User: What is the target, and where is the binding site?

Reply: It is Ram2, the alpha subunit shared by protein farnesyltransferase and geranylgeranyltransferase type-1 in Saccharomyces cerevisiae. The modelled site is a mostly helical surface that mixes charged and hydrophobic side chains.

User: The binder is a nanobody, numbered sequentially along its chain rather than by an antibody scheme.

Target: MEEYDYSDVKPLPIETDLQDELCRIMYTEDYKRLMGLARALISLNELSPRALQLTAEIIDVAPAFYTIWNYRFNIVRHMMSESEDTVLYLNKELDWLDEVTLNNPKNYQIWSYRQSLLKLHPSPSFKRELPILKLMIDDDSKNYHVWSYRKWCCLFFSDFQHELAYASDLIETDIYNNSAWTHRMFYWVNAKDVISKVELADELQFIMDKIQLVPQNISPWTYLRGFQELFHDRLQWDSKVVDFATTFIGDVLSLPIGSPEDLPEIESSYALEFLAYHWGADPCTRDNAVKAYSLLAIKYDPIRKNLWHHKINNLN

Starting binder: QVQLVESGGGMVQPGGSLRLSCAASGFIFSIYAMSWVRRAPGKGPEWVSTISGSGGSTSYADSVKGRFTISRDNAKNTLYLQMNSLKPEDTALYYCARDLTPYYDSGSEFDYWGQGTQVTVSS

The predicted pose of the binder on its target:
């Protein structure tokens, strides 16, 4: 870390009525000095090595301060334009940003800044992004900002080649990881113009295998429903899926609706919910849907009974 | 600011051993795969060996398999290559490289290289 001389700079005081006006907390004298220097250099529009270092110091102590990120971007853009090796300059900035990311895993401004750097980069690489993405997902496999950035990368690079396998690996590690299931759907929606009949059959088998392992896992049932909704006109799954889902509820639909004590346990309340939704879409099967929703309300998901009654009322 | 500095090269007789080291700085060493690449006199670069960021996965070129061992110490930010049963054809400038190749890709993509360390095997 280089030390710079700022003796020629008069620090500017904190302005009232900024978004940070609610920051009435006690600041250290060092923090006040850093921010005063930053305001002064911003007002001078100084795009220099010392200004770059100052933004790094401020980001280290106040990484949510969006104005400093914008100032740093302006400095980087200016200095890279004067550099003999633009690619090397921006790759060094990305390496610095990896360190900031490691120290600030929940900060969303890091990922917005990273997008800006990639858009500026004359030769950006998705493979260059994979190590930090893996680190951050391994640390918190449900970090929404990291997943949003990965999806942005897929679209920016037009590269989905490995995303199905990646989602599969994460589901294998933790079958309850809804972010991995959501990313798998993102792949099918965005990666291909045409999905083959073989691919659809293989995907159905994948879903059914994961449901069979843990029938009371909501993620694959929600995924199955979403997959059918998106590809309904191309699917001929109706009897196979109904037969499959029925195996998790036993004979409960053939029983009279009585008190909850008279109804058996089932392997999956989500199977019953899926069947209700499926049957509710067809007038010929709406009576079956009404009964399934009624059973959910009475015993198998009574916490959400008002939802199930609402669903019944909306059936035409 | 990324630096890769190789050391441990030298002259050795056929059948001898050397251990190369590569000191890494300026990046998060433990999240990147690392590779050794060599350049023999009058030839282009030849991939030698790769180790994953964690050290859990290694791979070797057929010409060195069984004789060379790649390892890393993530606490010291150091990559190693233990070279045993050296042959005259192992004579080359050996480079440490940061490897961007994902584990599922059979290609090679390196974004930073060291200056290299000379290994000479002479009878």
């Amino acid at each position: 870390m280089e030390e710079y001389d700022y003796s020629d700079v008069k620090p500017l005081p904190i302005e009232t009525d900024l978004q940070d006006e609610l920051c009435r907390i006690m600041y250290t004298e060092d923090y006040k000095r850093l921010m005063g220097l930053a305001r002064a250099l911003i007002s001078l529009n100084e795009l220099s090595p010392r200004a770059l270092q100052l933004t790094a110091e401020i980001i280290d102590v106040a990484p949510a301060f969006y104005t400093i990120w914008n100032y740093r971007f302006n400095i980087v853009r200016h200095m890279m334009s004067e550099s003999e090796d633009t690619v090397l300059y921006l790759n060094k900035e990305l390496d610095w940003l990896d360190e900031v990311t490691l120290n600030n895993p929940k900060n969303y401004q890091i990922w917005s800044y990273r997008q800006s750097l990639l858009k500026l980069h004359p030769s950006p690489s998705f493979k260059r992004e994979l190590p930090i993405l893996k680190l951050m997902i391994d640390d918190d496999s449900k970090n929404y900002h990291v997943w949003s950035y990965r999806k942005w990368c897929c679209l920016f690079f037009s590269d989905f080649q490995h995303e199905l396998a990646y989602a599969s690996d994460l589901i294998e590690t933790d079958i309850y990881n809804n972010s991995a299931w959501t990313h798998r759907m993102f792949y099918w929606v965005n990666a291909k113009d045409v999905i083959s009949k073989v691919e659809l059959a293989d995907e159905l088998q994948f879903i059914m295998d994961k449901i069979q392992l843990v029938p009371q896992n909501i993620s694959p049932w929600t995924y199955l429903r979403g997959f059918q909704e998106l590809f309904h006109d191309r699917l001929q799954w109706d009897s196979k899926v109904v037969d499959f889902a029925t195996t998790f509820i036993g004979d409960v639909l053939s029983l009279p609706i009585g008190s909850p004590e008279d109804l058996p346990e089932i392997e999956s309340s989500y199977a019953l919910e899926f069947l209700a939704y499926h049957w509710g879409a067809d007038p010929c099967t709406r009576d079956n849907a009404v009964k399934a929703y009624s059973l959910l309300a009475i015993k198998y998901d009574p916490i959400r009974k008002n939802l199930w009654h609402h669903k019944i009322n909306n059936l035409n | 600011q990324v630096q890769l500095v190789e050391s441990g090269g030298g002259m050795v007789q056929p059948g001898g051993s050397l251990r190369l080291s590569c000191a890494a700085s300026g990046f998060i060493f433990s999240i990147y795969a690392m590779s050794w690449v060599r350049r023999a006199p009058g030839k282009g670069p030849e991939w030698v060996s790769t180790i994953s960021g964690s050290g859990g996965s290694t791979s070797y070129a057929d010409s060195v398999k069984g004789r060379f061992t790649i390892s890393r110490d993530n606490a010291k930010n150091t990559l190693y290559l233990q070279m045993n049963s050296l042959k005259p054809e192992d004579t080359a400038l050996y480079y440490c490289a940061r490897d961007l190749t994902p584990y599922y890709d059979s290609g090679s993509e390196f974004d930073y290289w060291g200056q290299g360390t000379q290994v000479t095997v002479s009878s």

Where do the answers come from?

Reply: Every structure and every effect on binding is computed, not measured. Each mutant is compared with the parent sequence, meaning the best design so far.

User: Which direction does affinity move with Leu100Glu and Pro102Leu?

Reply: Sharply downward, in the prediction. In the parent's CDR3, Leu100 lies against target Arg128, and Pro102 against target Lys127 and Leu130. The mutant cannot be placed reliably on the target, so its contacts are unknown, and neither swap can be blamed alone.

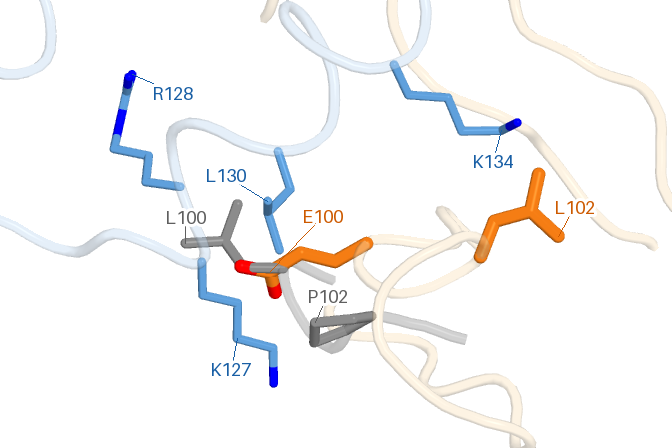
Leu100Glu and Pro102Leu near target Lys127, Arg128 and Leu130, with old side chains gray, new ones orange and target residues blue. The close-ups each come from a single predicted structure, whose polar contacts are dashed; the text follows the consensus of the predictions, so the two can differ.

User: Tell me whether Tyr32Leu with Arg98Lys affects binding.

Reply: It seems to: predicted binding weakens greatly. In the parent, CDR1's Tyr32 hydrogen-bonds to target Asp98 and rests on target Pro131. CDR3's Arg98 forms a salt bridge with target Asp95, despite the target's positive Arg128 nearby. The mutant has no dependable pose. Leucine lacks the ring and hydroxyl, and lysine offers fewer hydrogen bonds than arginine, so either swap could matter.

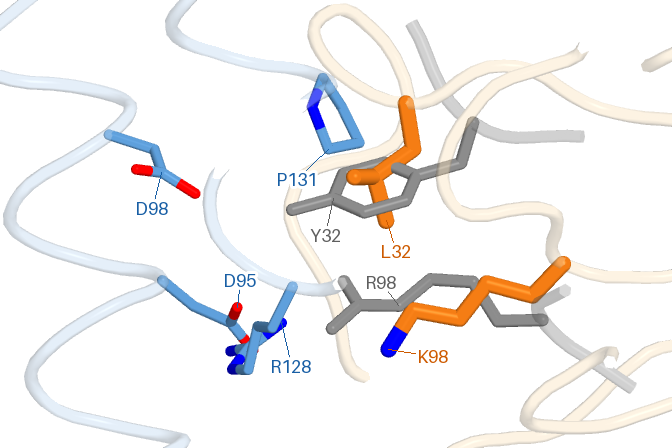
Tyr32Leu and Arg98Lys near target Asp95, Asp98, Arg128 and Pro131.

User: True or false: relative to the parent sequence, Gly107Ser with Ser108Gly would favor binding.

Reply: False; the pair is predicted to disfavor it strongly. Neither CDR3 residue consistently touches the target in the parent, and the mutant's placement is uncertain, so contacts don't explain this. Glycine allows unusual backbone angles, and moving it may reshape the loop.

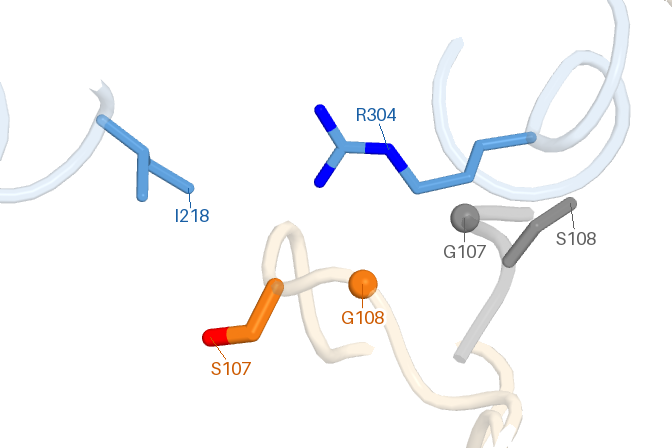
Gly107Ser and Ser108Gly, with the old binder laid onto the new pose, near target Ile218 and Arg304.

User: Does Pro102Thr weaken or strengthen the association?

Reply: Neither, as modelled. Proline sits against target Lys127 and Leu130, whereas threonine only grazes Leu130, which suggests that the proline's packing is dispensable. The starting design remains the parent.

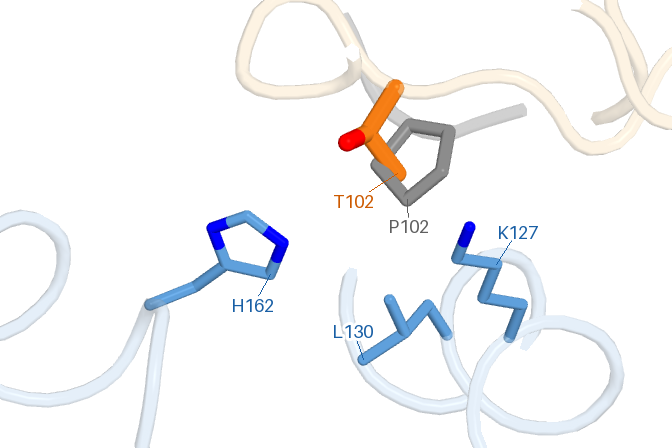
Pro102Thr near target Lys127, Leu130 and His162.

User: Which way does affinity move with Tyr32Trp and Pro102Thr together?

Reply: Upward, by prediction, and this mutant becomes the parent sequence. Trp32 gives up the hydrogen bond to target Asp98 but lies against target Arg128 as well as Pro131. Thr102 again just brushes target Leu130, and binder Tyr112 gains contact with target Leu88. Since Pro102Thr alone is neutral, tryptophan probably supplies the gain, perhaps because its broad ring suits both arginine and proline.

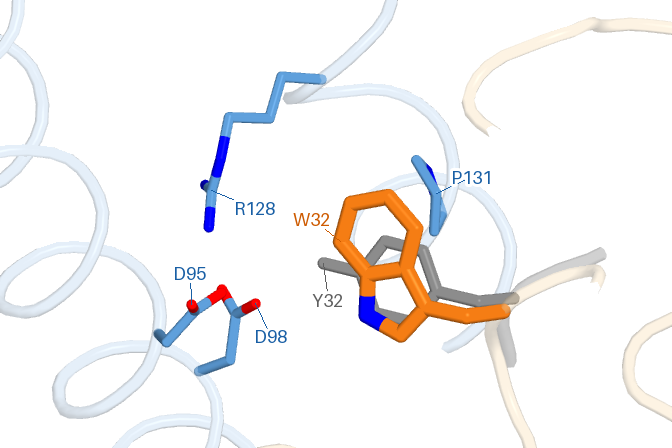
Tyr32Trp near target Asp95, Asp98, Arg128 and Pro131.

User: Tell me whether Leu100Glu alone affects binding.

Reply: It seems to: predicted binding is far weaker. Leucine rests on target Arg128, and although glutamate might be expected to pair with that arginine, no reliable pose emerges. The position may need nonpolar packing against the arginine's stem, and another acid may sit poorly in an already acidic CDR3.

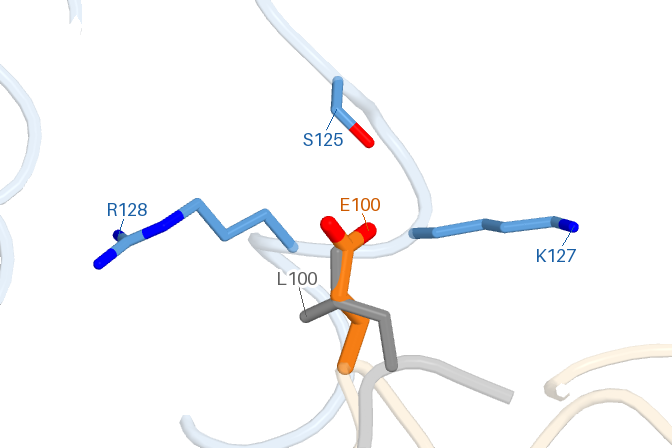
Leu100Glu near target Ser125, Lys127 and Arg128.

User: True or false: Ser52Arg with Ser106Leu would favor binding.

Reply: False; predicted binding is essentially unaffected, so the parent stays. Neither position, in CDR2 and CDR3 respectively, holds a contact before or after. Elsewhere, binder Gln1 and Tyr103 gain hydrogen bonds to target Lys92 and Asp169, and binder Tyr104 meets target Ala165. Binder Asp111 loses its salt bridge to target Arg128, possibly offsetting those gains.

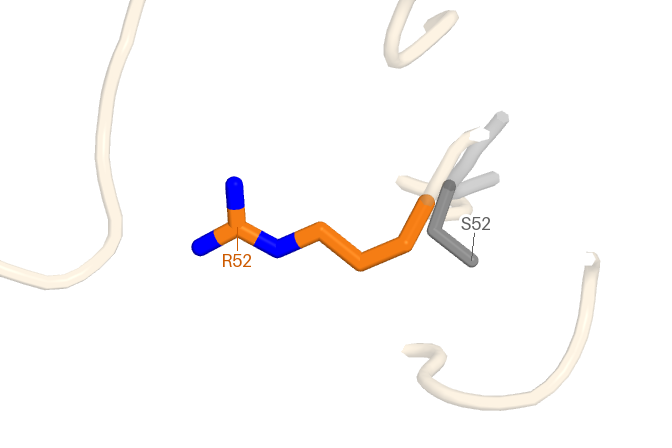
Ser52Arg, with no target residue close enough to draw.

User: Does Ser54Glu weaken or strengthen the association?

Reply: It strengthens it slightly in the prediction, and the swap is kept. This CDR2 position has no lasting contact as serine or glutamate. Binder Tyr104 gains packing against target Ala165 and a hydrogen bond to target Asp169, so any benefit looks indirect.

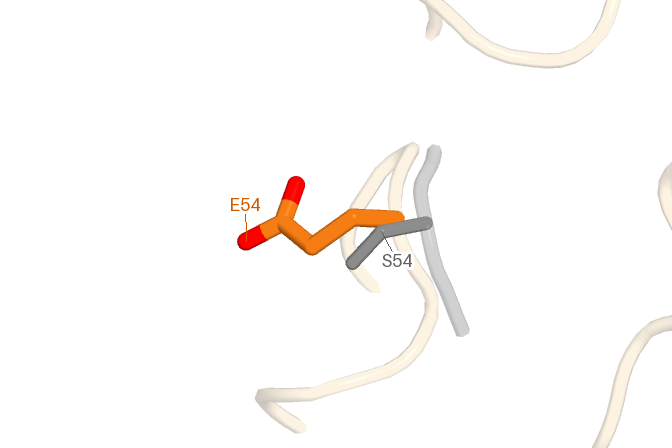
Ser54Glu, with no target residue within drawing range.

User: Which direction does affinity move with Ser106Leu and Ser108Thr?

Reply: Nowhere much; predicted affinity stays put, as does the parent. Both CDR3 positions remain without steady contacts. Binder Thr102 settles against target Leu130, and binder Tyr104 shifts from target Ala165 to Tyr166. Meanwhile, binder Ile31 leaves target Ile132, binder Asp105 loses its salt bridge to target Lys127, and binder Glu54 nears the like-charged target Asp138.

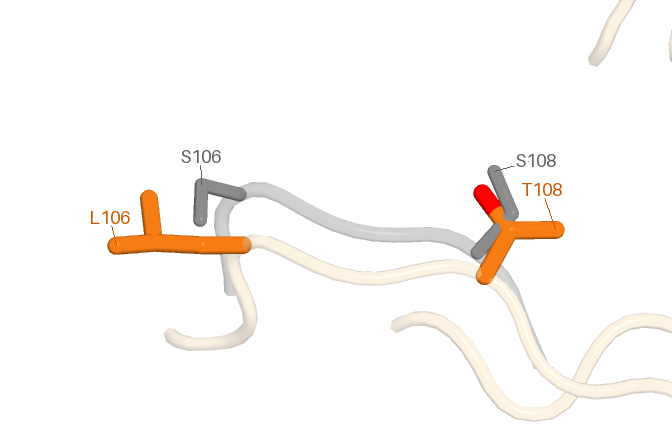
Ser106Leu and Ser108Thr, with no target residue near enough to show.

User: Tell me whether Ser108Thr alone affects binding.

Reply: It doesn't appear to in the prediction, so it is not kept. Neither side chain engages the target. Binder Gln1 and the Phe27 backbone gain hydrogen bonds to target Glu2 and Glu99, and binder Val2 meets target Lys92, while binder Tyr104 leaves target Ala165. Extra contacts need not mean a better design.

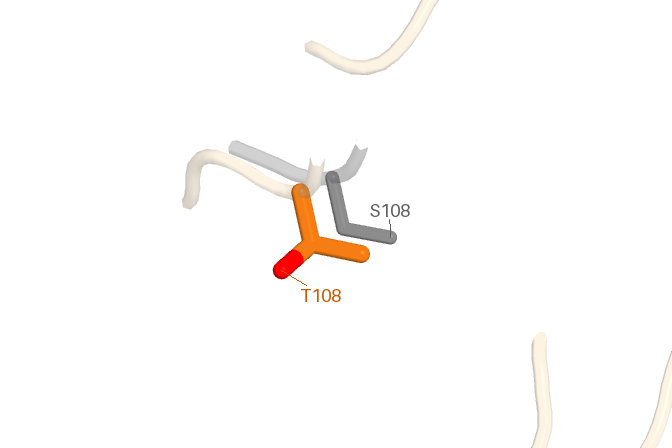
Ser108Thr, with no target residue close enough to draw.

User: True or false: Tyr103Pro would favor binding.

Reply: True, though the predicted gain is slight, and the swap joins the parent sequence. In the current parent, this CDR3 tyrosine only skims target Asp169, and proline makes no regular contact. The contacts don't explain the gain, though proline may stiffen the loop in a useful shape.

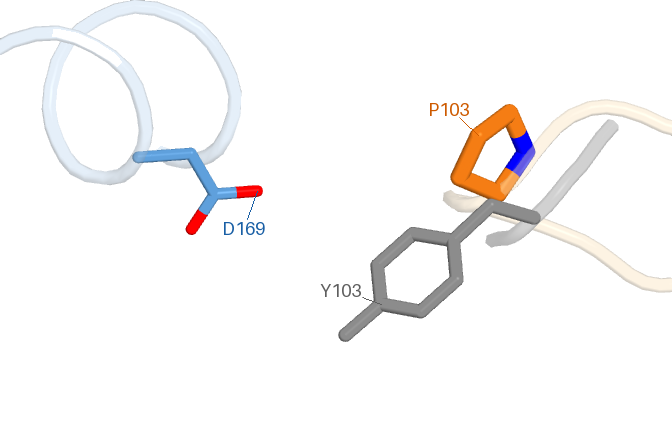
Tyr103Pro near target Asp169.

User: Does the mutant with Ile28Val and Trp32Gln weaken or strengthen the association?

Reply: It is predicted to do neither, and the parent stands. In CDR1, Val28 keeps isoleucine's contacts with target Asp98, Glu99 and Leu102, while Gln32 keeps target Pro131 but loses Arg128. Binder Leu100 shifts from target Arg128 to Lys127, binder Gln1 replaces Tyr112 against target Leu88, and binder Arg98 loses its salt bridge to target Asp95. In this combination, a ring at position 32 seems optional.

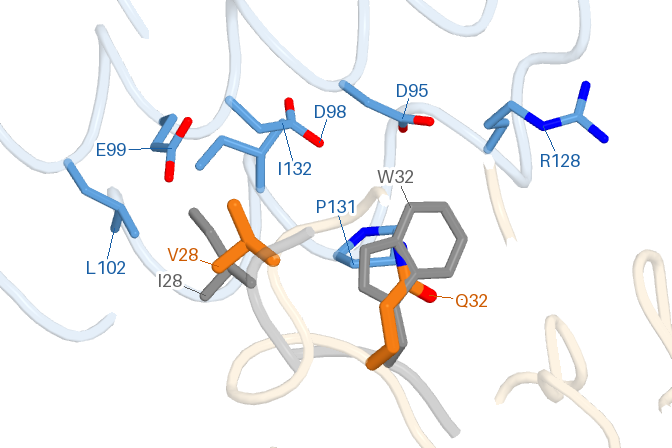
Ile28Val and Trp32Gln near target Asp98, Glu99, Leu102, Arg128 and Pro131.

User: Which way does affinity move with Ile28Leu, Ser30Lys and Ser52Arg?

Reply: Upward, as computed, and all three are carried forward. Leu28 keeps target Asp98 and Leu102 but releases Glu99. Lys30 also reaches target Leu102, where serine has no steady contact, while Arg52 stays clear of the target. Binder Leu100 loses target Arg128, and binder Tyr112 loses target Leu88 and its hydrogen bond to Asp95. Covering target Leu102 with leucine and lysine's hydrocarbon stem may outweigh those losses, but no swap is isolated.

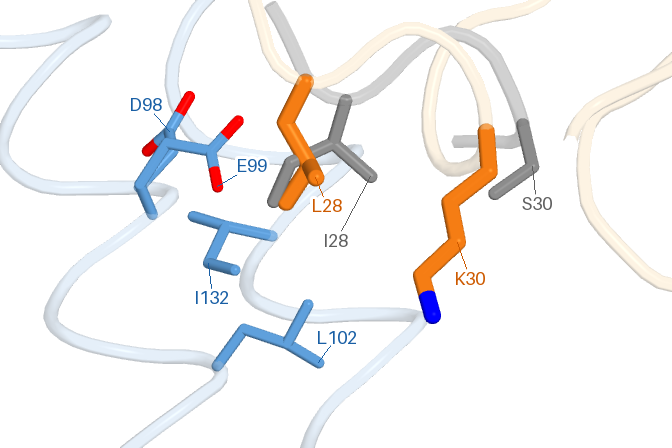
Ile28Leu and Ser30Lys near target Asp98, Glu99, Leu102 and Ile132.

User: Tell me whether Leu28Tyr with Ile31Phe affects binding.

Reply: It seems to: predicted binding falls steeply, so neither is kept. In the parent's CDR1, Leu28 touches target Asp98 and Leu102, and Ile31 nestles against target Pro131, Ile132 and Leu135. The mutant finds no trustworthy placement. One or both rings may be too bulky for these surfaces.

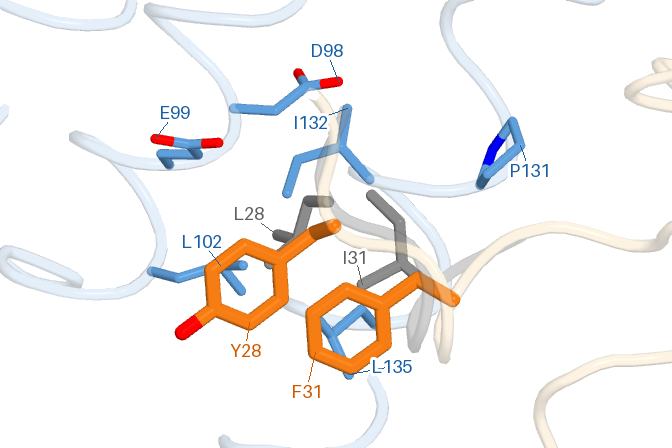
Leu28Tyr and Ile31Phe near target Asp98, Leu102, Pro131, Ile132 and Leu135.

User: Which design is best overall?

Reply: The one carrying Ile28Leu, Ser30Lys, Tyr32Trp, Ser52Arg, Ser54Glu, Pro102Thr and Tyr103Pro. It is predicted to bind far better than the start, with moderate confidence in its interface.

Final binder: QVQLVESGGGMVQPGGSLRLSCAASGFLFKIWAMSWVRRAPGKGPEWVSTIRGEGGSTSYADSVKGRFTISRDNAKNTLYLQMNSLKPEDTALYYCARDLTTPYDSGSEFDYWGQGTQVTVSS

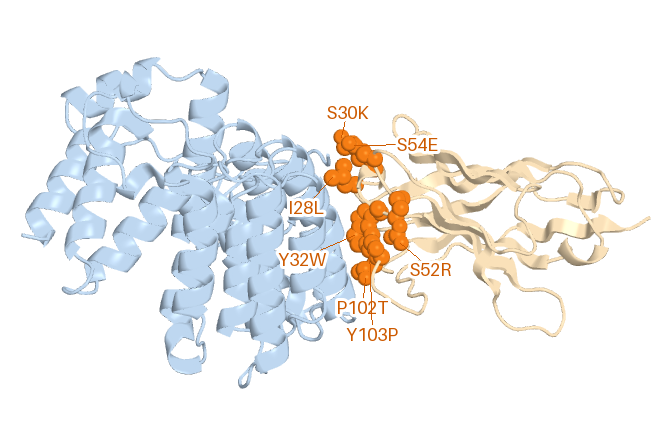
The final complex, with the target pale blue, the binder pale orange and side chains that differ from the start as orange spheres.

User: What does this target want from a binder?

Reply: The predictions favor a CDR1 that covers the hydrophobic patches: an aliphatic residue at 28 and Lys30 against target Leu102, and Ile31 against target Pro131, Ile132 and Leu135. Binder Phe27 rests on target Asp95. At 32, tryptophan against target Arg128 and Pro131 appears preferable to tyrosine, though glutamine is tolerated alongside Val28.

In CDR3, the favored design surrounds target Lys127 with nonpolar Leu100 and acidic Asp105 and Glu109. Binder Arg98 pairs with target Asp95, and binder Tyr104 lies against target His162 and Ala165 while hydrogen-bonding to Asp169. Binder positions 102 and 103 need little direct contact.

The predictions argue against glutamate at binder position 100. They also disfavor three pairs whose members are not tested separately: Tyr32Leu with Arg98Lys, Gly107Ser with Ser108Gly, and Leu28Tyr with Ile31Phe.